Side-chain swaps in a nanobody against Zophobas morio peptidylprolyl isomerase

Target sequence: MIARHGKTLGVYYTGRFLNNRKIFDSCLKGPPFKFRLGCGEVIRGWDQGIADMKAGGSRVLTVPPTQAYGPRGIPGSIPPNSTLVFEIHLKYVK

Starting nanobody (VHH): QVQLQESGGGLVQPGGSLRLSCAASGSISSGDPVGWYRQAPGKQREPVAISISRGMIIYAEPVKGRFTISRDNAQNKVYLQMNSLKPEDTAVYYCWLRPKYDGGDSWGQGTQVTVSS

Here is the predicted structure of the unmutated complex.
Amino acid sequence: MIARHGKTLGVYYTGRFLNNRKIFDSCLKGPPFKFRLGCGEVIRGWDQGIADMKAGGSRVLTVPPTQAYGPRGIPGSIPPNSTLVFEIHLKYVK
Amino acid sequence: QVQLQESGGGLVQPGGSLRLSCAASGSISSGDPVGWYRQAPGKQREPVAISISRGMIIYAEPVKGRFTISRDNAQNKVYLQMNSLKPEDTAVYYCWLRPKYDGGDSWGQGTQVTVSS
Repeated sequence: MIARHGKTLGVYYTGRFLNNRKIFDSCLKGPPFKFRLGCGEVIRGWDQGIADMKAGGSRVLTVPPTQAYGPRGIPGSIPPNSTLVFEIHLKYVK
Repeated sequence: QVQLQESGGGLVQPGGSLRLSCAASGSISSGDPVGWYRQAPGKQREPVAISISRGMIIYAEPVKGRFTISRDNAQNKVYLQMNSLKPEDTAVYYCWLRPKYDGGDSWGQGTQVTVSS
């Protein structure tokens, strides 16, 4: 029930920009978002920030650009040098 | 430098479906951001579907529920499944990739999608 590197996690989440609080992505219904922790399948802020969560727990991550999309961002979607705030709800660990 | 080539565009009636393909000349890592943008005549290029990491995907609001981005890293391809097409989806669609090992973003040449009776 602990989020260890190499485990498959299922999460619900909301991602917002720090500077204006607008949501840029979320997963709050249906099958949880699935990924393998510590394997580079998600941004570094998630691989580092979700480690050691307990299944059923929640965490707020404030992710600096160096652990997200950096000075280039993602054109038209994530501005340069964006700090991102994620509300993470860990649903399962397998 | 990774080169991108789109295919699968064409003329389709409203309500129809198309599947766009993007072939990359090099390997696509599961952590590389990839996506699809579009540009209609007289408008700015806009994001359509961006796979920021393997499972973190952002869709533009007008296409949510109708378009699905996917990737096949074994074949170095990215796909856009477009269902329930509308005339306002008419545009040139561009594939985009940010490879970790290159110095910048890669863009395809574009493929025309026309939704018309």

The site on the isomerase included strand residues Phe24, Asp25, Ser26 and Phe33, helical Trp46, a loop from Gly40 to Ile43, and another loop stretch comprising Tyr69 and Arg72 to Ile78. All structures and binding outcomes were computed, and none was checked by experiment. Residues were numbered sequentially along each chain, without an antibody numbering scheme.

Every swap was in the binder, and each mutant was made from and compared with the best design so far, called the parent sequence. The starting nanobody had no reliable modelled pose.

Mutant 1. I57K put a positive charge in place of Ile57 in CDR2, which had no definable contacts. Modelled in complex with the target, the variant was seemingly no different as a binder. Its pose remained unresolved, revealing little about the position, and the swap was not kept.

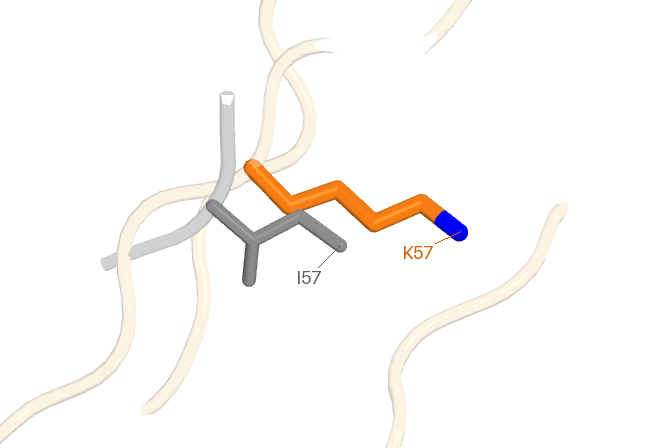
Close-up of I57K, with the old side chain gray and the new one orange; target residues, blue in these views, are too distant to appear. These views use one predicted model apiece and draw its polar contacts as dashes; the discussion ignores those that don't recur across predictions.

Mutant 2. P33L in CDR1 came with G104R in CDR3, both at positions without established contacts. Placed in the parent sequence, the pair shifted predicted binding favorably and was carried forward. A credible pose emerged, with Leu33 against target Tyr69 and Ile74, and Arg104 grazing target Arg72. Leucine's hydrophobic packing was the likelier contributor, though neither swap was tried alone.

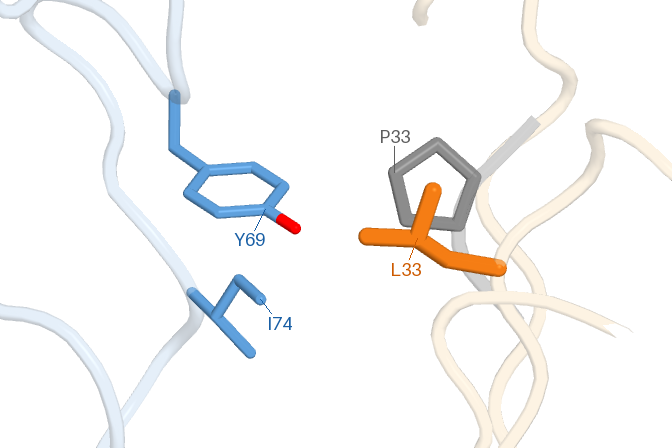
P33L beside target Tyr69 and Ile74.

Mutant 3. L33I, R54A and K100S altered all three CDRs. Leu33 had rested on target Tyr69 and Ile74, Arg54 had formed a salt bridge with target Glu41, and Lys100 had brushed target Cys39 and Gly40. Owing to these swaps, the modelled complex weakened, and they were dropped. The pose became uncertain, perhaps because the salt bridge was gone or because isoleucine, branching nearer the backbone, fitted less well.

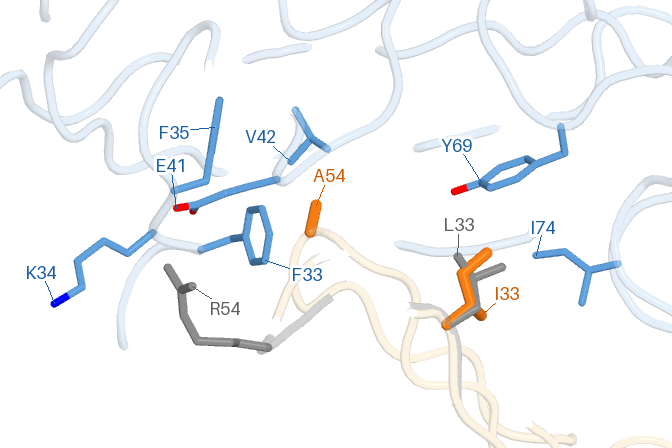
R54A and L33I laid onto the parent's pose, near target Glu41, Tyr69 and Ile74.

Mutant 4. I52V, S53T and G55Y reworked CDR2. Ile52 had packed on target Tyr69 and Ile74, Ser53 had skimmed target Phe33 and Glu41, and Gly55 had just reached that same phenylalanine. The modelled variant was seemingly a stronger binder and became the parent sequence. Val52 retained Tyr69, Tyr55 lay against Glu41, and Thr53 hydrogen-bonded to the Glu41 backbone while packing on target Glu41 and Val42.

Elsewhere, binder Pro47, Met56 and Ile58 gained contacts with target Ser77, Val42 and Phe24, respectively, while binder Arg54 lost its salt bridge. The three swaps together appeared to reseat the loop for broader packing.

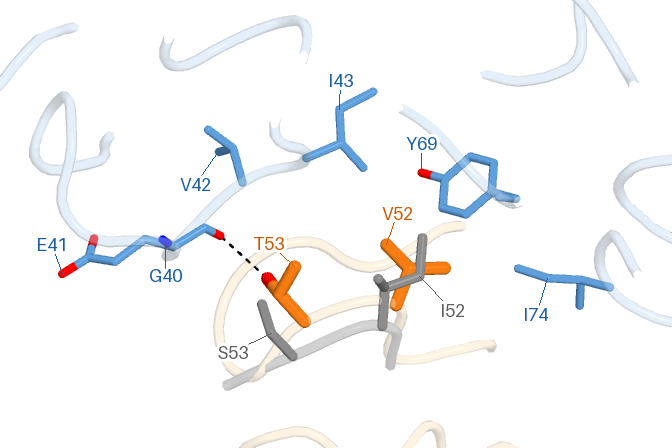
S53T and I52V near target Glu41, Val42 and Tyr69, with the old binder laid onto the new pose.

Mutant 5. I50R, Y55H and R104L replaced residues that had, respectively, packed on target Ile74, packed on target Glu41 and grazed target Arg72. In the parent sequence, they shifted predicted binding very unfavorably and were discarded. No dependable pose remained. Arginine's charge beside hydrophobic Ile74 was a plausible cause, but the other swaps could have contributed.

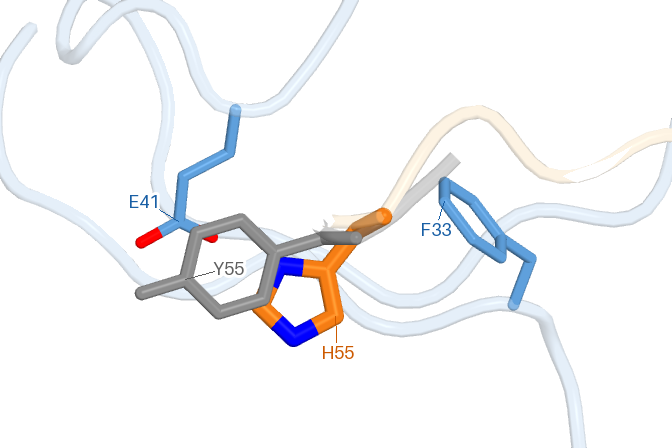
Y55H laid onto the parent's pose, with target Phe33 and Glu41.

Mutant 6. S30D in CDR1 was combined with I57K. Ser30 had made no lasting contact, and Ile57 had only brushed target Asp25. With both swaps, the modelled complex strengthened, and both were retained. Asp30 stayed off the target and Lys57 remained marginal to Asp25. Long-range attraction between lysine and aspartate was possible, but the contacts did not explain the gain.

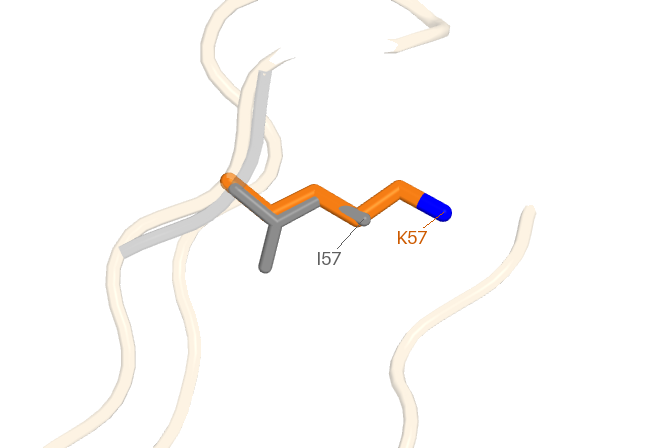
I57K, with no target residue near enough to draw.

Mutant 7. M56W enlarged a CDR2 residue that had nestled against target Val42, Ile43 and Trp46. The variant, modelled with the target, appeared to be a weaker binder, so methionine stayed. Trp56 kept those partners, added packing on target Tyr13, Phe33 and Phe86, and hydrogen-bonded to target Tyr13 and Asp25. Despite the extra contacts, the rigid ring may have fitted this hydrophobic pocket less comfortably than flexible methionine.

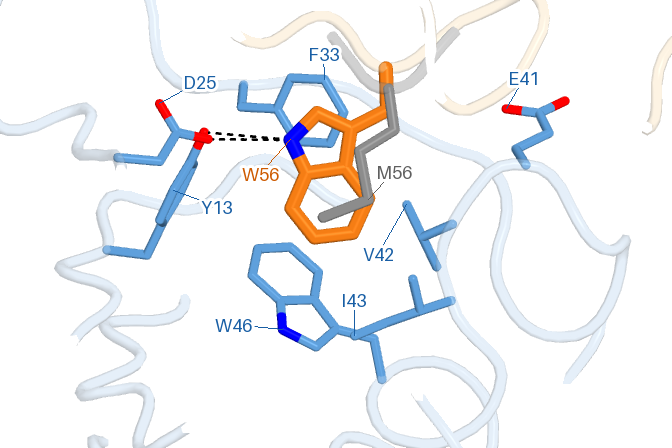
M56W among target Tyr13, Asp25, Phe33, Val42, Ile43 and Trp46.

Mutant 8. I50S, Y55F and D105H changed the isoleucine on target Ile74, the tyrosine on target Glu41 and the aspartate salt-bridged to target Arg72. Introduced together, they shifted predicted binding sharply for the worse and were rejected. The mutant could not be placed reliably. It had given up hydrophobic bulk, a hydroxyl and a negative charge at once, and any of these losses might have mattered.

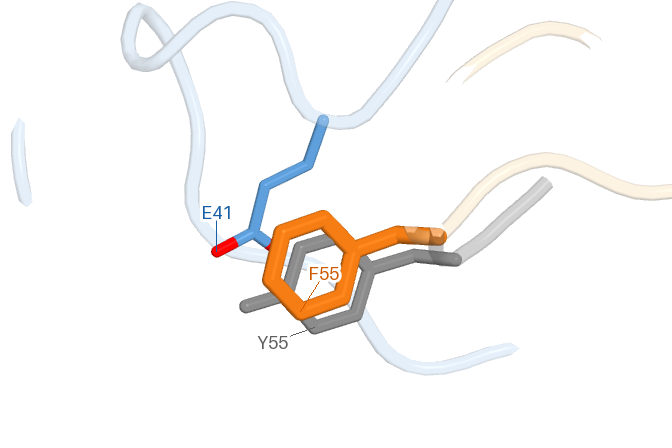
Y55F next to target Glu41.

Mutant 9. T53N, M56V and G103Q were combined. Thr53 had held the target's Glu41 backbone and packed on Glu41 and Val42, Met56 had occupied the pocket by target Trp46, and Gly103's backbone had hydrogen-bonded to target Arg72. Owing to the trio, the computed complex weakened greatly, and the parent sequence stood. With no trustworthy pose, the causes were speculative: valine might have been too short, or glutamine might have disturbed a turn that needed glycine.

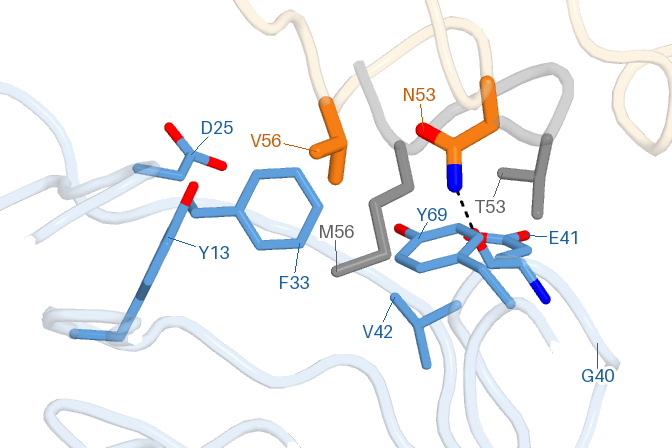
M56V and T53N near target Phe33, Glu41 and Val42.

Mutant 10. V52I and Y55N replaced the valine on target Tyr69 and the tyrosine on target Glu41. In the model, this variant was seemingly a much weaker binder and was set aside. Ile52 still met Tyr69, while Asn55 packed on target Phe33 and hydrogen-bonded to Glu41. That bond apparently could not offset the lost aromatic surface, the added bulk at 52, or both.

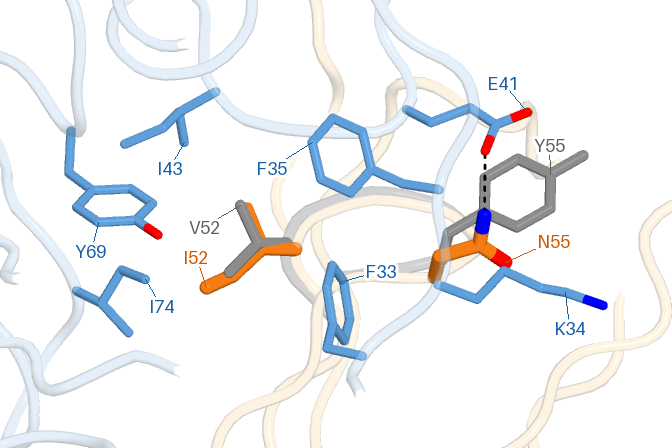
Y55N and V52I with target Phe33, Glu41 and Tyr69.

Mutant 11. R98E and G103W changed CDR3. Arg98 had packed on target Arg72 despite their like charges and hydrogen-bonded to the backbone of target Gly73; Gly103 had bonded to Arg72 through its own backbone. In the parent sequence, the pair shifted predicted binding very unfavorably and was not adopted.

Glu98 formed a salt bridge with Arg72, and the backbones of binder Pro99 and Lys100 also bonded to it. However, the Gly73 bond vanished and Trp103 made only glancing contact with Arg72. The original hydrogen bonds and loop shape may have been worth more than complementary charge.

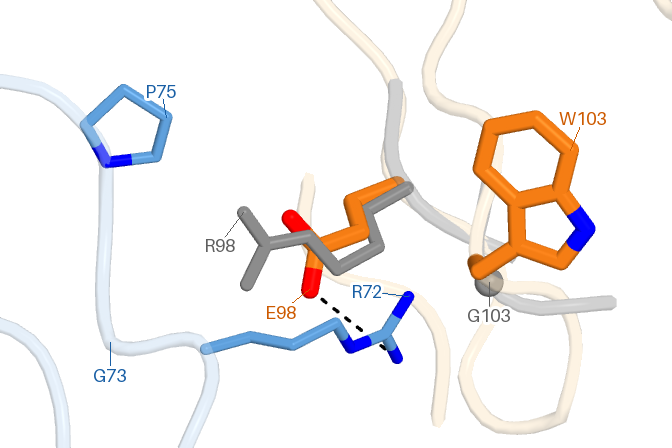
R98E and G103W by target Arg72, Gly73 and Pro75.

Mutant 12. V52I and T53P altered the valine on target Tyr69 and the threonine bonded to the backbone of target Glu41. Owing to these swaps, the modelled complex weakened severely, and neither was kept. Ile52 reached target Ile74 as well as Tyr69, but Pro53 scarcely met Glu41, and binder Pro47 left target Ser77. Proline has neither a hydroxyl nor a backbone NH to donate, which probably cost the loop an anchor.

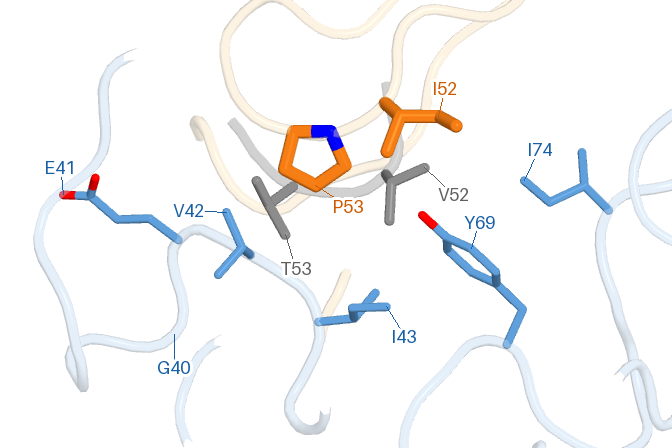
T53P and V52I beside target Glu41, Val42, Tyr69 and Ile74.

Mutant 13. V52L and R98S replaced the valine against target Tyr69 and the arginine engaging target Arg72 and Gly73. The modelled variant seemed a far weaker binder and was abandoned. Leu52 kept Tyr69, but Ser98 only skimmed Arg72 and lost the Gly73 bond. Binder Ile58 gained target Asp25, while binder Pro47 lost target Ser77. Serine was probably too short to stand in for arginine, though a larger residue at 52 again clouded the attribution.

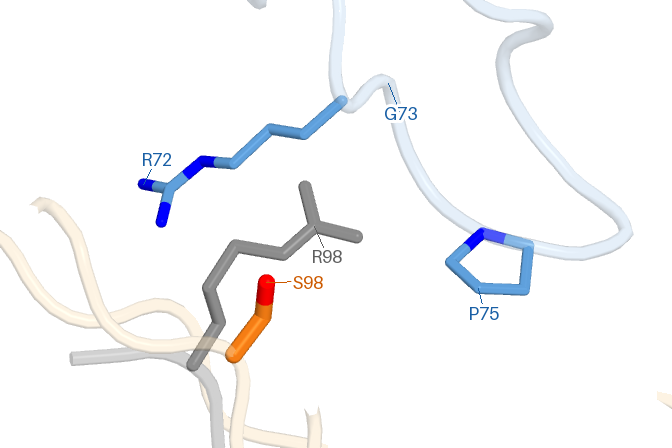
R98S near target Arg72, Gly73 and Pro75.

Mutant 14. I50Y put an aromatic ring where isoleucine had packed on target Ile74. Placed in the parent sequence, it shifted predicted binding unfavorably and was left out. Tyr50 kept Ile74 and both touched and hydrogen-bonded to target Ser77. The loss despite these additions suggested that a compact aliphatic side chain fitted better here.

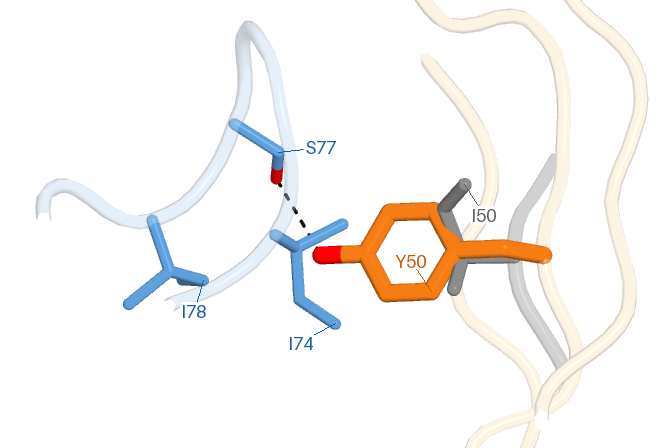
I50Y with target Ile74, Ser77 and Ile78.

Mutant 15. I58L moved the branch point of a CDR2 side chain that had packed on target Phe24 and Ile78. Owing to this swap, the modelled complex strengthened, and leucine was carried forward. Leu58 kept both partners and also packed on target Asp25. Since size and hydrophobicity scarcely changed, better shape matching was the likely reason.

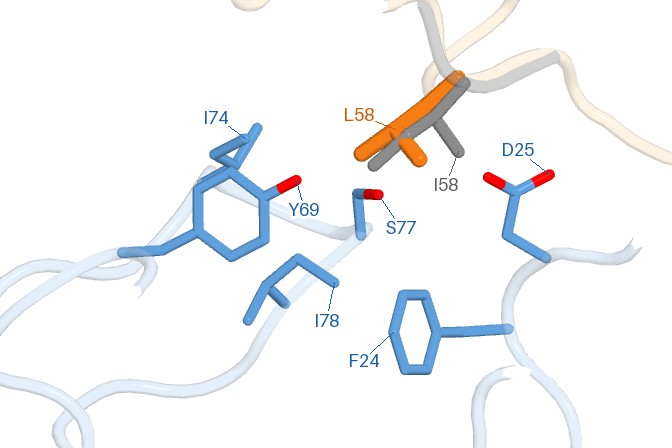
I58L among target Phe24, Asp25 and Ile78.

Mutant 16. S29L, R54E and Y101E changed one residue in each CDR, none in persistent contact with the target. The variant, modelled in complex, was seemingly a stronger binder and became the parent sequence. The new residues made no stable contacts either. Altered net charge or loop conformation might have helped, but the contacts offered no explanation.

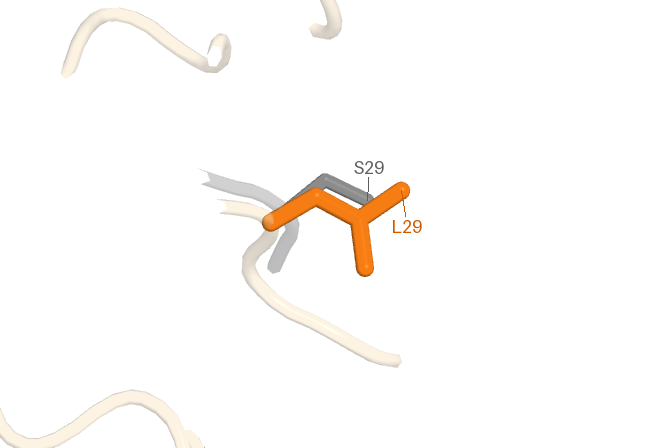
S29L, with no target residue within drawing distance.

Mutant 17. T53W, L58I and G103N replaced the threonine bonded to target Glu41, the leucine on target Phe24, Asp25 and Ile78, and the glycine bonded to target Arg72. Together they shifted predicted binding strongly for the worse and were discarded. No convincing pose survived. Reverting position 58 undid an earlier gain, but isoleucine had supported a pose before, so crowding at 53 or strain at 103 seemed likelier causes.

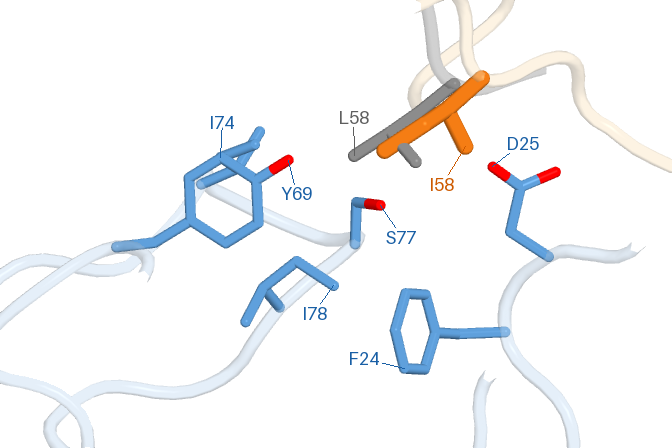
L58I beside target Phe24, Asp25 and Ile78.

Mutant 18. M56Y and D105A changed the methionine against target Val42, Ile43 and Trp46 and the aspartate paired with target Arg72. With both swaps, the modelled complex held about as well as before, and the parent sequence was retained. Tyr56 traded methionine's partners for packing on target Phe33 and a hydrogen bond to target Asp25, while Ala105 had no lasting contact. Either both changes were tolerated or their effects cancelled.

Mutant 18's parent thus stayed unchanged at positions 56 and 105.

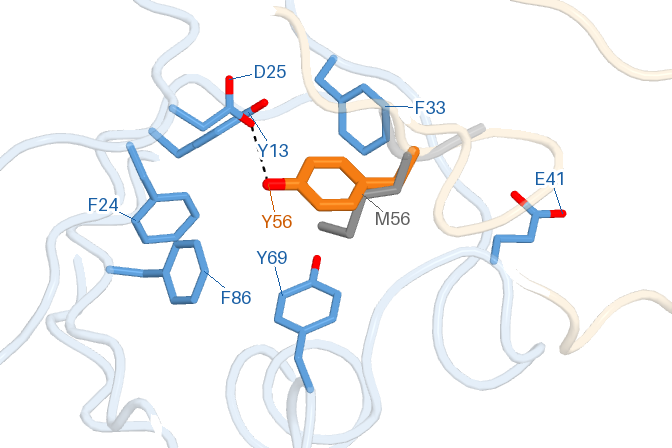
M56Y near target Asp25 and Phe33.

The best design was mutant 16, carrying S29L, S30D, P33L, I52V, S53T, R54E, G55Y, I57K, I58L, Y101E and G104R. It had a confidently modelled interface and far better predicted binding than the start.

Final sequence: QVQLQESGGGLVQPGGSLRLSCAASGSILDGDLVGWYRQAPGKQREPVAISVTEYMKLYAEPVKGRFTISRDNAQNKVYLQMNSLKPEDTAVYYCWLRPKEDGRDSWGQGTQVTVSS

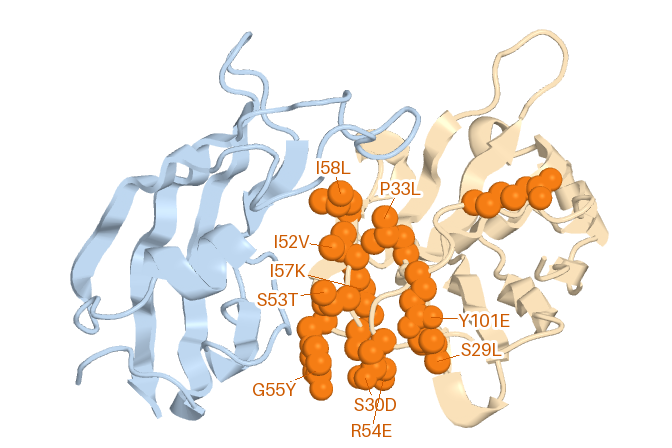
The whole final complex, with the target pale blue, the binder pale orange and side chains that differ from the start as orange spheres.

Overall, the predictions favored closely fitting hydrophobic side chains. Binder Leu33, Ile50 and Trp96 covered target Ile74, and Trp96 also met target Pro75. In the framework, Tyr37 packed on Pro75 and bonded to its backbone, while Pro47 rested on target Gly76 and Ser77. Single swaps supported aliphatic isoleucine over tyrosine at 50, flexible methionine over tryptophan at 56, by target Val42, Ile43 and Trp46, and leucine over isoleucine at 58, by target Phe24 and Ile78.

Less directly, combined swaps favored small Val52 on target Tyr69, hydrogen-bonding Thr53 and aromatic Tyr55 at target Glu41, and long Arg98 with flexible Gly103 at target Arg72 and Gly73. Binder Asp105 supplied a salt bridge to Arg72 that may have been dispensable. The predictions argued against enlarging 52, replacing 53, 55, 98 or 103 with the alternatives tried, and adding bulky rings at 50 or 56 merely to gain contacts.